# Mutating a nanobody against a YxeA family protein

The target was a YxeA family protein: MFKDQAYTQIKGEGKLDNQHKQYEYTLPAYNEKGEEIQLTFSKFGEDQFKQGAYLRLYMKDKDGKKVVTSYEEVKKEELPDKVKEKLQATP

Starting nanobody (VHH), numbered sequentially along the chain: QLQLVESGGGLVQAGGSMRLSCAASGSIIGYVVGWHRQAPGKQRELVAAILDDITVYDDSVKGRFTISRDNTKNTVYLQMNSLKVEDTAVYYCARWDGYNPKYDPYWGQGTQVTVSS

In silico complex, binder last:
């Protein structure tokens, strides 16, 4: 099944969600065309992502909104060229 | 339409043990399953949760409670040892998506645990 994808870089600490024992992140993400979307996702457990980590986010449409359904950490070399440009242009 | 049914609650003496079960009507593989509790006059709080081999516990129960799962029965267990009167609460099973816990959460109806001194 095809899923929409976007990429982000971890910048800033996640917000602790103690009710679920996880960290919540809301970050700009970019698809392979460089189009920006703000996405919210969480990491289960008591450890945050390392700062600067790159993620590939998978998402689907639900009730007219994009929602993250999974993710994986990727290396910088795995980023599409337009994504690299967008992430490097952001301080 | 997932159903979560808790069982195993009841009355137990302080210092005793009890095991709660949460039976799911469908697969729980890939989801977080957790136990929450709500004591009279208090807010519902997470007690323990499990995703695959990752477990987390509230500090008040570490060393006394153990969460585990049996994927062949779609069931999650909470083994509660060295019970204290302060553990008295309604215990709820919940299942959520660890990537986005606000989407598709499911809750059971709860089971009462009463610890007498």
């Amino acid at each position: 099944m095809f899923k929409d994808q976007a990429y982000t870089q971890i910048k800033g600490e996640g917000k602790l969600d103690n009710q679920h024992k996880q960290y919540e992140y809301t970050l700009p993400a970019y698809n392979e065309k460089g189009e920006e979307i703000q996405l919210t996702f969480s990491k289960f457990g008591e450890d945050q992502f390392k700062q600067g980590a790159y993620l590939r986010l998978y998402m689907k449409d639900k009730d007219g909104k994009k929602v993250v359904t999974s993710y994986e950490e990727v290396k910088k070399e795995e980023l599409p060229d337009k994504v690299k440009e967008k992430l490097q242009a952001t301080p | 339409q997932l159903q979560l049914v808790e069982s195993g609650g009841g009355l137990v003496q302080a210092g005793g043990s009890m095991r709660l079960s949460c039976a799911a009507s469908g697969s729980i593989i890939g989801y977080v399953v957790g136990w929450h509790r709500q004591a009279p006059g208090k807010q519902r709080e997470l007690v323990a949760a499990i995703l695959d081999d990752i477990t987390v516990y509230d500090d008040s129960v570490k060393g006394r409670f153990t969460i585990s799962r049996d994927n062949t029965k779609n069931t999650v267990y909470l083994q509660m040892n060295s019970l204290k009167v302060e553990d008295t609460a309604v215990y709820y099973c919940a299942r959520w998506d660890g990537y986005n816990p606000k989407y598709d959460p499911y809750w059971g109806q709860g089971t009462q645990v009463t610890v007498s001194s």

Nothing here was measured at the bench; all structures and binding effects were predicted by computation.

## Round 1: Gly98Ser and Lys102Arg

As far as binding the target went, Gly98Ser with Lys102Arg was predicted to be beneficial. Both mutations lay in the binder's CDR3. Ser98 kept the backbone hydrogen bond that glycine had made to target Gln22. Lys102 had formed a salt bridge with target Glu24, and arginine, with its broader charged group, reached Asp17 as well.

Nearby, binder Tyr103 gained a backbone hydrogen bond to target Lys62 and contact with Thr69, while binder Pro101 came off target Gln22. Neither mutation was tried alone, so the credit could not be divided. The double mutant became the baseline.

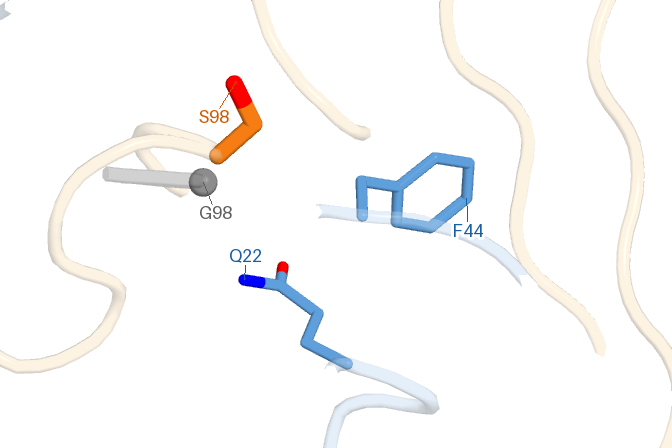
Gly98Ser beside target Gln22 and Phe44, with the old side chain in gray, the new one in orange and target residues in blue. Throughout, dashed lines are the polar contacts of just the one model drawn; the text goes by what most predictions agree on, which may be fewer bonds.

## Round 2: Leu51Phe

When Leu51Phe was applied, binding to the target was expected to weaken. This CDR2 leucine lay against target Phe44, and phenylalanine did the same, so the contacts did not explain the drop. Possibly a rigid ring fitted less well among the aliphatic binder side chains gathered around Phe44. Leu51 was retained.

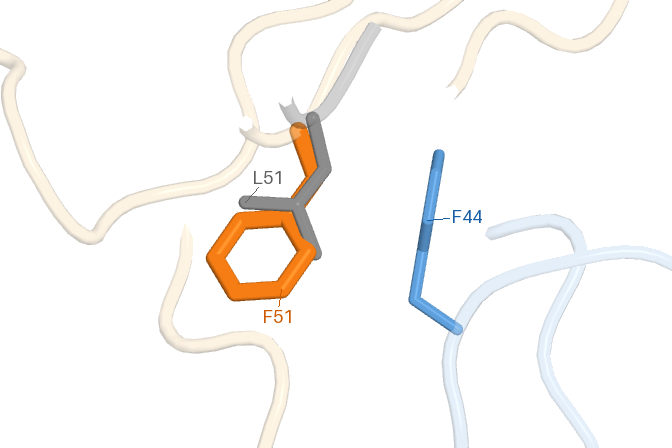
Leu51Phe and target Phe44.

## Round 3: Val32Ile

It seemed that Val32Ile left predicted affinity for the target lower. Valine and isoleucine at this CDR1 position both touched target Phe44, but contacts shifted elsewhere. Binder His36 lost its hydrogen bond to the backbone of target Gln19, binder Leu46 left that same residue, and binder Trp96 left target His20. Binder Pro101 picked up target Glu24, Thr40 and Phe41. The extra carbon may have been hard to accommodate beside Phe44. The baseline stayed as it was.

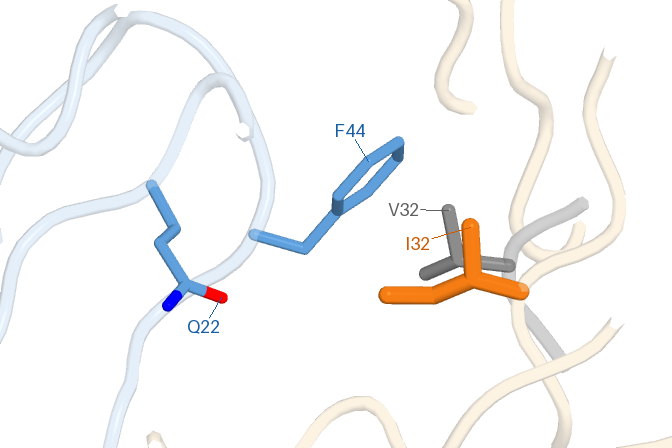
Val32Ile with target Gln22 and Phe44.

## Round 4: Pro101Thr

The computed affinity conferred by Pro101Thr trailed that of the baseline. The CDR3 proline had rested on target His20, whereas threonine lay against target Glu24. Binder Trp96 also lost His20, and binder His36 and Leu46 lost their hold on target Gln19. Disengagement from this target loop was a plausible cause of the decline, and the mutation was dropped.

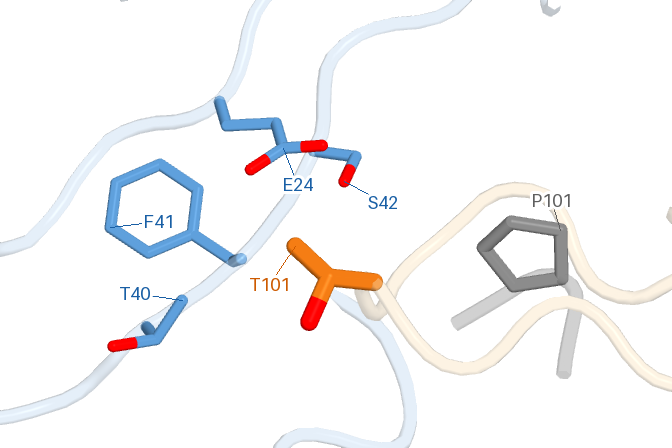
Pro101Thr, with the old binder laid onto the new pose, near target Glu24, Thr40, Phe41 and Ser42.

## Round 5: Asp97Ser

For the Asp97Ser variant, the predicted verdict was an improved binder. Asp97 in CDR3 had made no lasting contact with the target, and serine only grazed target Gln22 and Thr69. Such faint contacts hardly accounted for the gain. One possibility was that a small, neutral side chain cost less to bring near the target than a carboxylate, which holds water tightly. Ser97 joined the baseline.

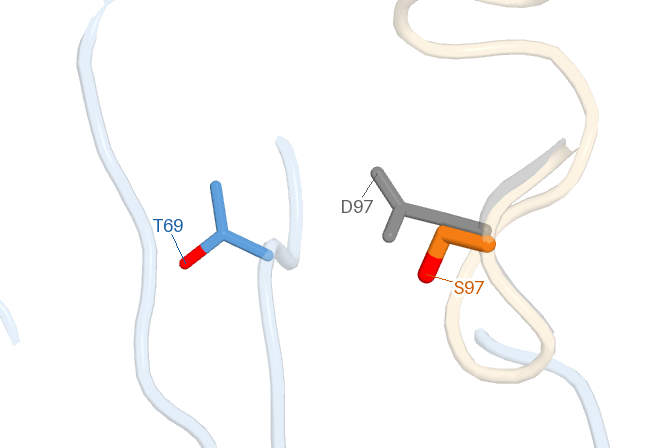
Asp97Ser near target Thr69.

## Round 6: Pro105Glu

Following Pro105Glu, modelled affinity for the target increased relative to the baseline. Proline at this late CDR3 position had no consistent partner on the target. Glutamate both lay against target His20 and hydrogen-bonded to it. Binder Pro101 regained target Gln22, while framework Leu46 of the binder gave up target Gln19 and His20.

A carboxylate is a good acceptor for a histidine ring NH, and this pairing probably outweighed the lost leucine contacts. Glu105 was carried forward.

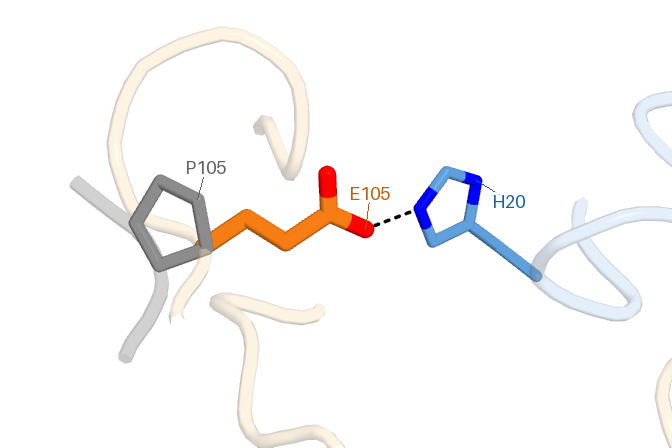
Pro105Glu and target His20.

## Round 7: Ser98Leu and Tyr99Ser

For target binding, Ser98Leu with Tyr99Ser was predicted to be severely detrimental. In the baseline, binder Ser98 bonded through its backbone to target Gln22. Binder Tyr99 paired backbone to backbone with target Ser42 and spread over Thr69, Ser70 and Tyr71. In the variant, Leu98 took over the Ser42 pairing and leaned on Ser42 and Tyr71, leaving Ser99 against target Val68.

Hydrogen bonds from binder His36 and Arg44 to target Gln19 disappeared, as did that from binder Asn100 to the Val68 backbone. A new salt bridge between binder Asp104 and target Lys60 did not make up the difference. CDR3 appeared to have slipped by a residue along the target strand, though neither mutation could be blamed alone. Both were discarded.

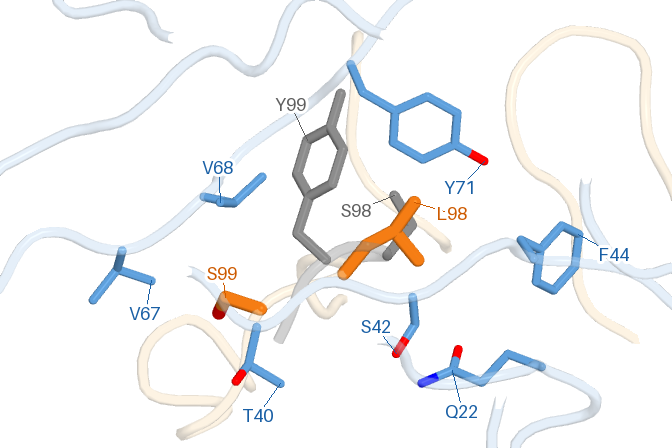
Ser98Leu and Tyr99Ser, with the old binder laid onto the new pose, among target Gln22, Thr40, Ser42, Phe44, Val67, Val68 and Tyr71.

## Round 8: Ile54Val

With Ile54Val applied, binding was expected to persist about unchanged. The shorter CDR2 side chain still reached target Phe44, suggesting that the extra carbon of isoleucine contributed little. The baseline kept Ile54.

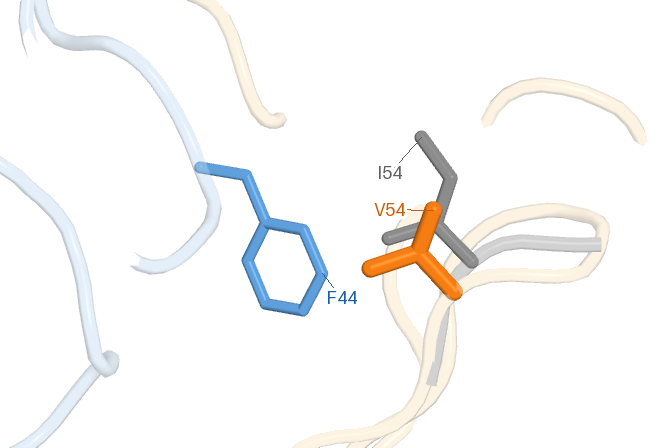
Ile54Val beside target Phe44.

## Round 9: Asp52Gly

Asp52Gly appeared to leave computed affinity about where it was. Neither residue at this CDR2 position engaged the target in a sustained way, which was consistent with the charge being dispensable for binding. The mutation was not adopted.

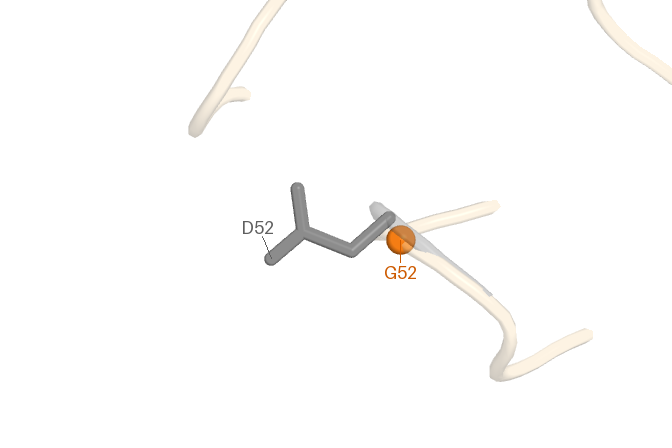
Asp52Gly, with no target residue close enough to be drawn.

## Round 10: Asp53Gly

The predicted affinity conferred by Asp53Gly roughly equalled that of the baseline. Like its CDR2 neighbor, this position had no stable contact with the target before or after mutation. The added flexibility of glycine brought no evident benefit or cost, and Asp53 stayed.

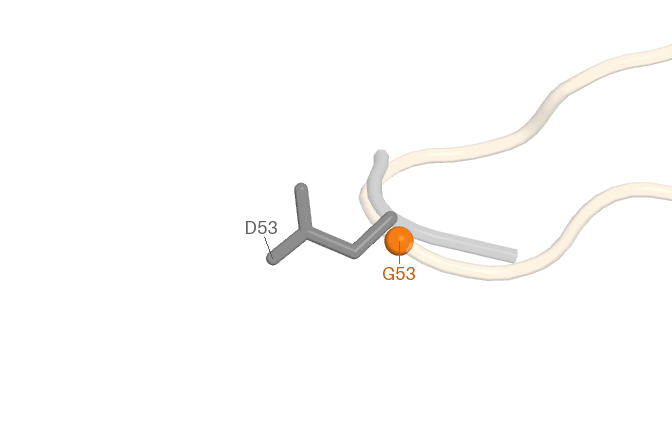
Asp53Gly, with no target residue near enough to show.

## Round 11: Ser98Gly and Tyr99Arg

For the variant carrying Ser98Gly and Tyr99Arg, the computed verdict was an impaired binder. Gly98 lost the backbone hydrogen bond to target Gln22 and only brushed Gln22, Ser42, Lys43 and Phe44. Arg99 preserved the backbone pairing with target Ser42 and the contacts with Ser70 and Tyr71, but no longer covered Thr69.

Glycine had made the Gln22 bond in the starting design, so its loss here seemed to depend on context. A looser loop, the missing aromatic ring or both could have been responsible. Neither mutation was kept.

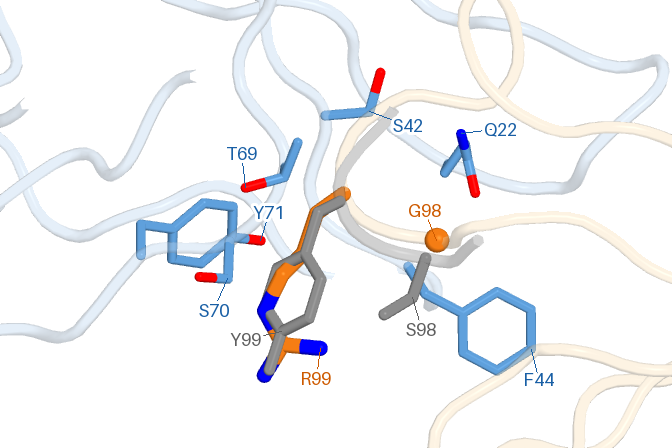
Tyr99Arg and Ser98Gly with target Gln22, Ser42, Phe44, Thr69, Ser70 and Tyr71.

## Round 12: Val32Trp

After Val32Trp, modelled affinity decreased sharply from the baseline. Tryptophan contacted target Phe44 as valine had, but binder Ala49 and Leu51 lost touch with that ring. Binder Arg44 also lost its backbone hydrogen bond to target Gln19, while binder Asn100 gained a bond to the backbone of target Thr40. The bulky indole probably crowded its neighbors away from Phe44. Val32 was retained.

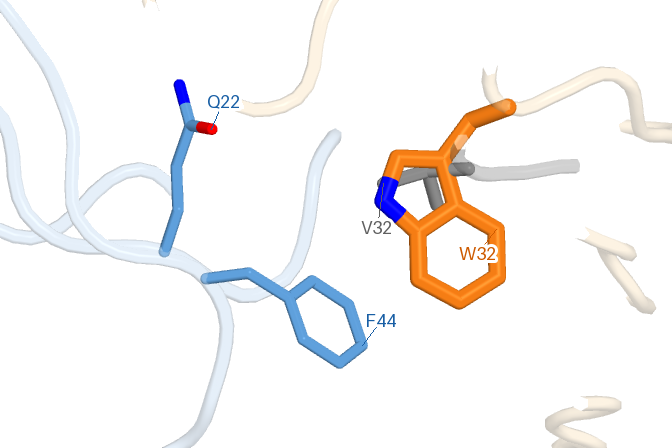
Val32Trp with target Gln22 and Phe44.

## Round 13: Val32Ile

As for binding, Val32Ile, now on a baseline containing Ser97 and Glu105, was again predicted to be detrimental. Isoleucine still met target Phe44, and this time nothing changed elsewhere, so the contacts offered no explanation. The rearrangement of round 3 was evidently not required for the penalty. Together with the tryptophan result, this suggested that the site had little room beyond a valine. The baseline was unchanged.

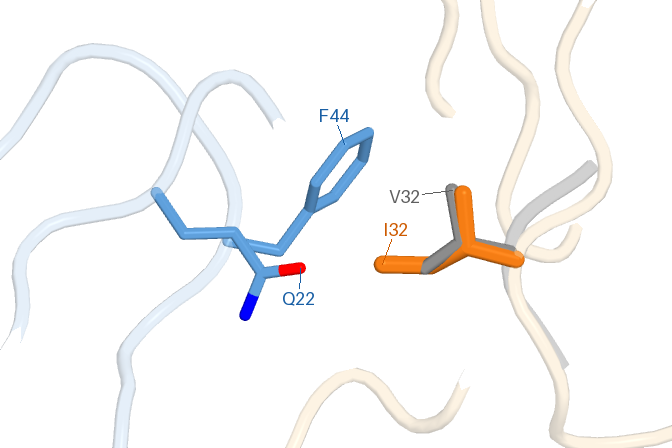
Val32Ile beside target Gln22 and Phe44.

## Round 14: Tyr99Asn

When Tyr99Asn was introduced, binding was expected to weaken greatly. Asparagine kept the backbone pairing with target Ser42, still touched Thr69, Ser70 and Tyr71, and even added a hydrogen bond to the Thr69 backbone.

Since no partner was lost, the explanation probably lay in the quality of the contact. A small amide buries much less surface than a tyrosine ring, and it must give up bonds to water to make new ones. Tyr99 stayed in the baseline.

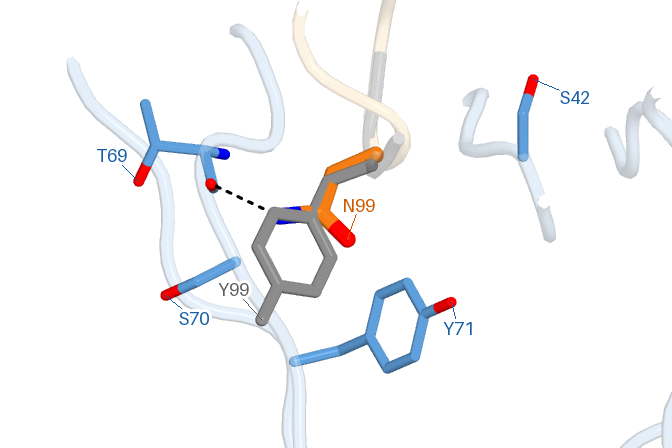
Tyr99Asn with target Ser42, Thr69, Ser70 and Tyr71.

## Round 15: Ser98Trp

It seemed that Ser98Trp left predicted affinity far lower. Tryptophan settled against target Tyr71, but the backbone hydrogen bond from position 98 to target Gln22 was gone, along with the bond from binder Trp96 to the same glutamine. Making room for the indole likely pulled this part of CDR3 away from Gln22. The mutation was set aside.

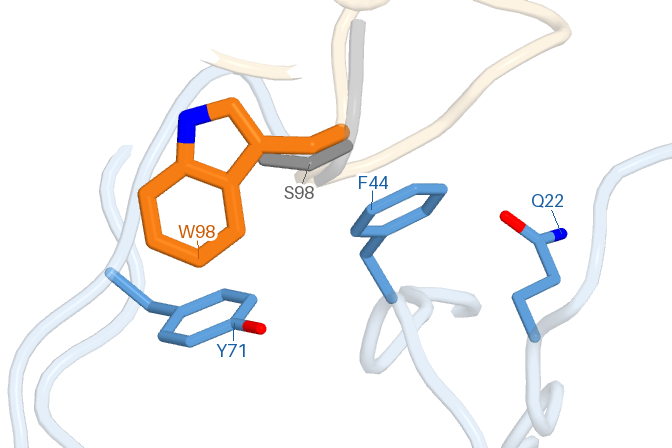
Ser98Trp among target Gln22, Phe44 and Tyr71.

## Round 16: Tyr57Trp and Ser98Tyr

The modelled affinity conferred by Tyr57Trp and Ser98Tyr fell short of the baseline's. At CDR2 position 57, either aromatic residue only skimmed target Lys21. Tyr98 kept the backbone hydrogen bond to target Gln22 and added contact with Phe44. The contacts did not explain the decline. Bulk at position 98 was a reasonable suspect given round 15, but a cost from Trp57 could not be excluded. Neither was carried forward.

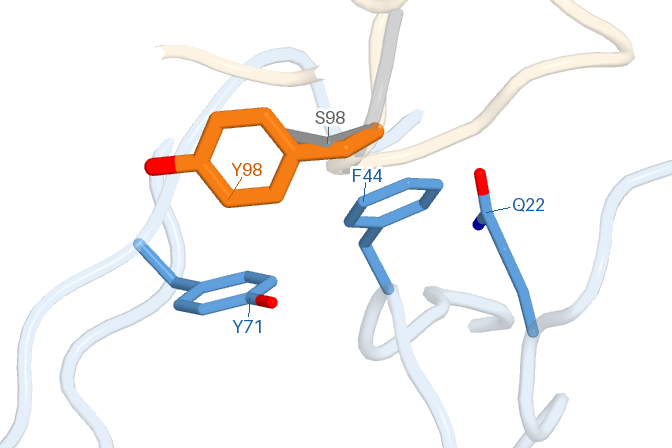
Ser98Tyr with target Gln22, Phe44 and Tyr71.

## Round 17: Val56Arg

The predicted verdict on the Val56Arg variant was a roughly equivalent binder. The CDR2 valine had touched target Lys21 and Phe44. Arginine kept these, extended to Gly45 and Glu46, and hydrogen-bonded to the backbones of Lys21 and Gly45. Elsewhere, binder Leu46 regained target His20 and binder Pro101 lost target Gln22.

The new positive charge, however, sat close to that of Lys21. Repulsion and the cost of ordering a long side chain may have cancelled the gains. The baseline kept Val56.

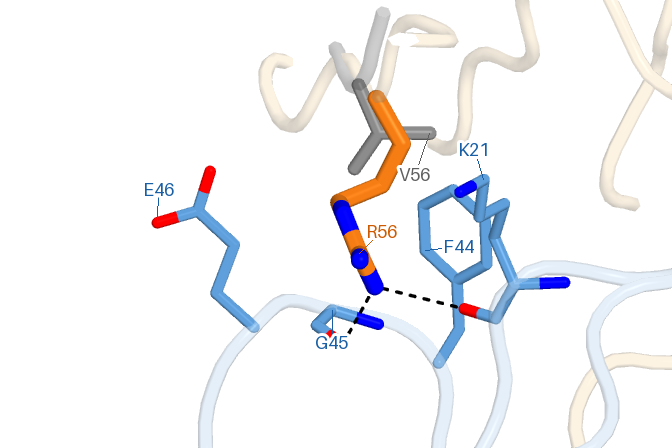
Val56Arg with target Lys21, Phe44, Gly45 and Glu46.

## Round 18: Pro101Asn

Following Pro101Asn, computed affinity was maintained near the baseline level. Proline had rested on target His20 and Gln22; asparagine stayed against His20 and hydrogen-bonded to both. In what looked like an even trade, binder Trp96 and Ser98 lost their bonds to Gln22. Unlike threonine in round 4, asparagine preserved the His20 contact, which may be why it was tolerated. Pro101 was retained.

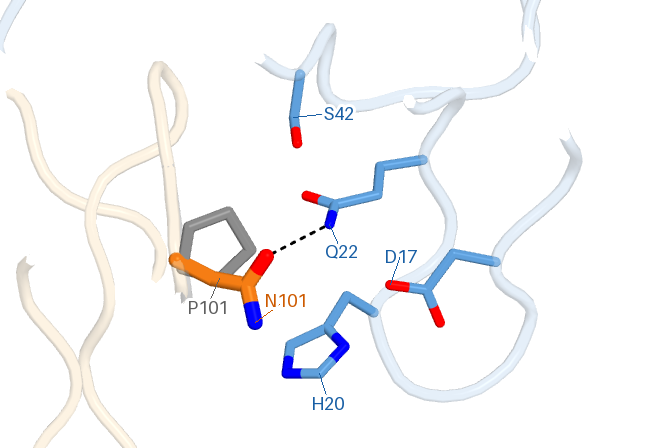
Pro101Asn with target Asp17, His20, Gln22 and Ser42.

## The final design

The best design overall was the baseline established in round 6: QLQLVESGGGLVQAGGSMRLSCAASGSIIGYVVGWHRQAPGKQRELVAAILDDITVYDDSVKGRFTISRDNTKNTVYLQMNSLKVEDTAVYYCARWSSYNPRYDEYWGQGTQVTVSS

It carried Asp97Ser, Gly98Ser, Lys102Arg and Pro105Glu, all in CDR3. It was predicted to bind far better than the starting nanobody, and its interface was modelled with confidence. The Arg102 salt bridges of round 1 were not among its final contacts, so their lasting value was uncertain.

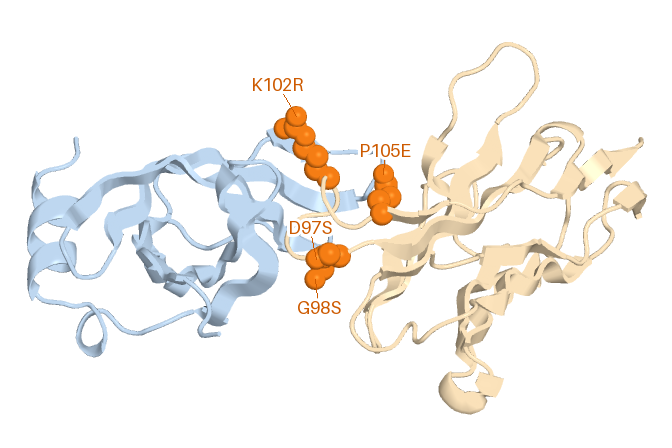
The whole final complex, with the target in pale blue, the binder in pale orange and the side chains that differ from the start as orange spheres.

## What this target wants from a binder

Around target Phe44, the predictions favored a cluster of modest aliphatic side chains: binder Val32, Ala49, Leu51, Ile54 and Val56. Valine at 54 and arginine at 56 were tolerated, but enlarging position 32 or 51 was penalized.

Along the target strands, they favored tyrosine at binder position 99, paired through its backbone with Ser42 and covering Thr69 to Tyr71. Small residues suited the preceding positions, with serine preferred to aspartate at 97, and Ser98 joining Trp96 in bonding to target Gln22. At target His20, they favored binder Glu105 as a hydrogen-bond partner, and proline or asparagine at 101. Binder His36 and Arg44 held target Gln19, while binder Asn100 and Tyr103 engaged the patch formed by target Lys62, Val67 and Val68.

The changes to avoid, on these predictions, were added bulk at binder positions 32, 51 and 98, loss of the ring at 99, and threonine at 101. Extra hydrogen bonds alone did not assure better predicted binding, and removing either CDR2 aspartate at 52 or 53 made little difference.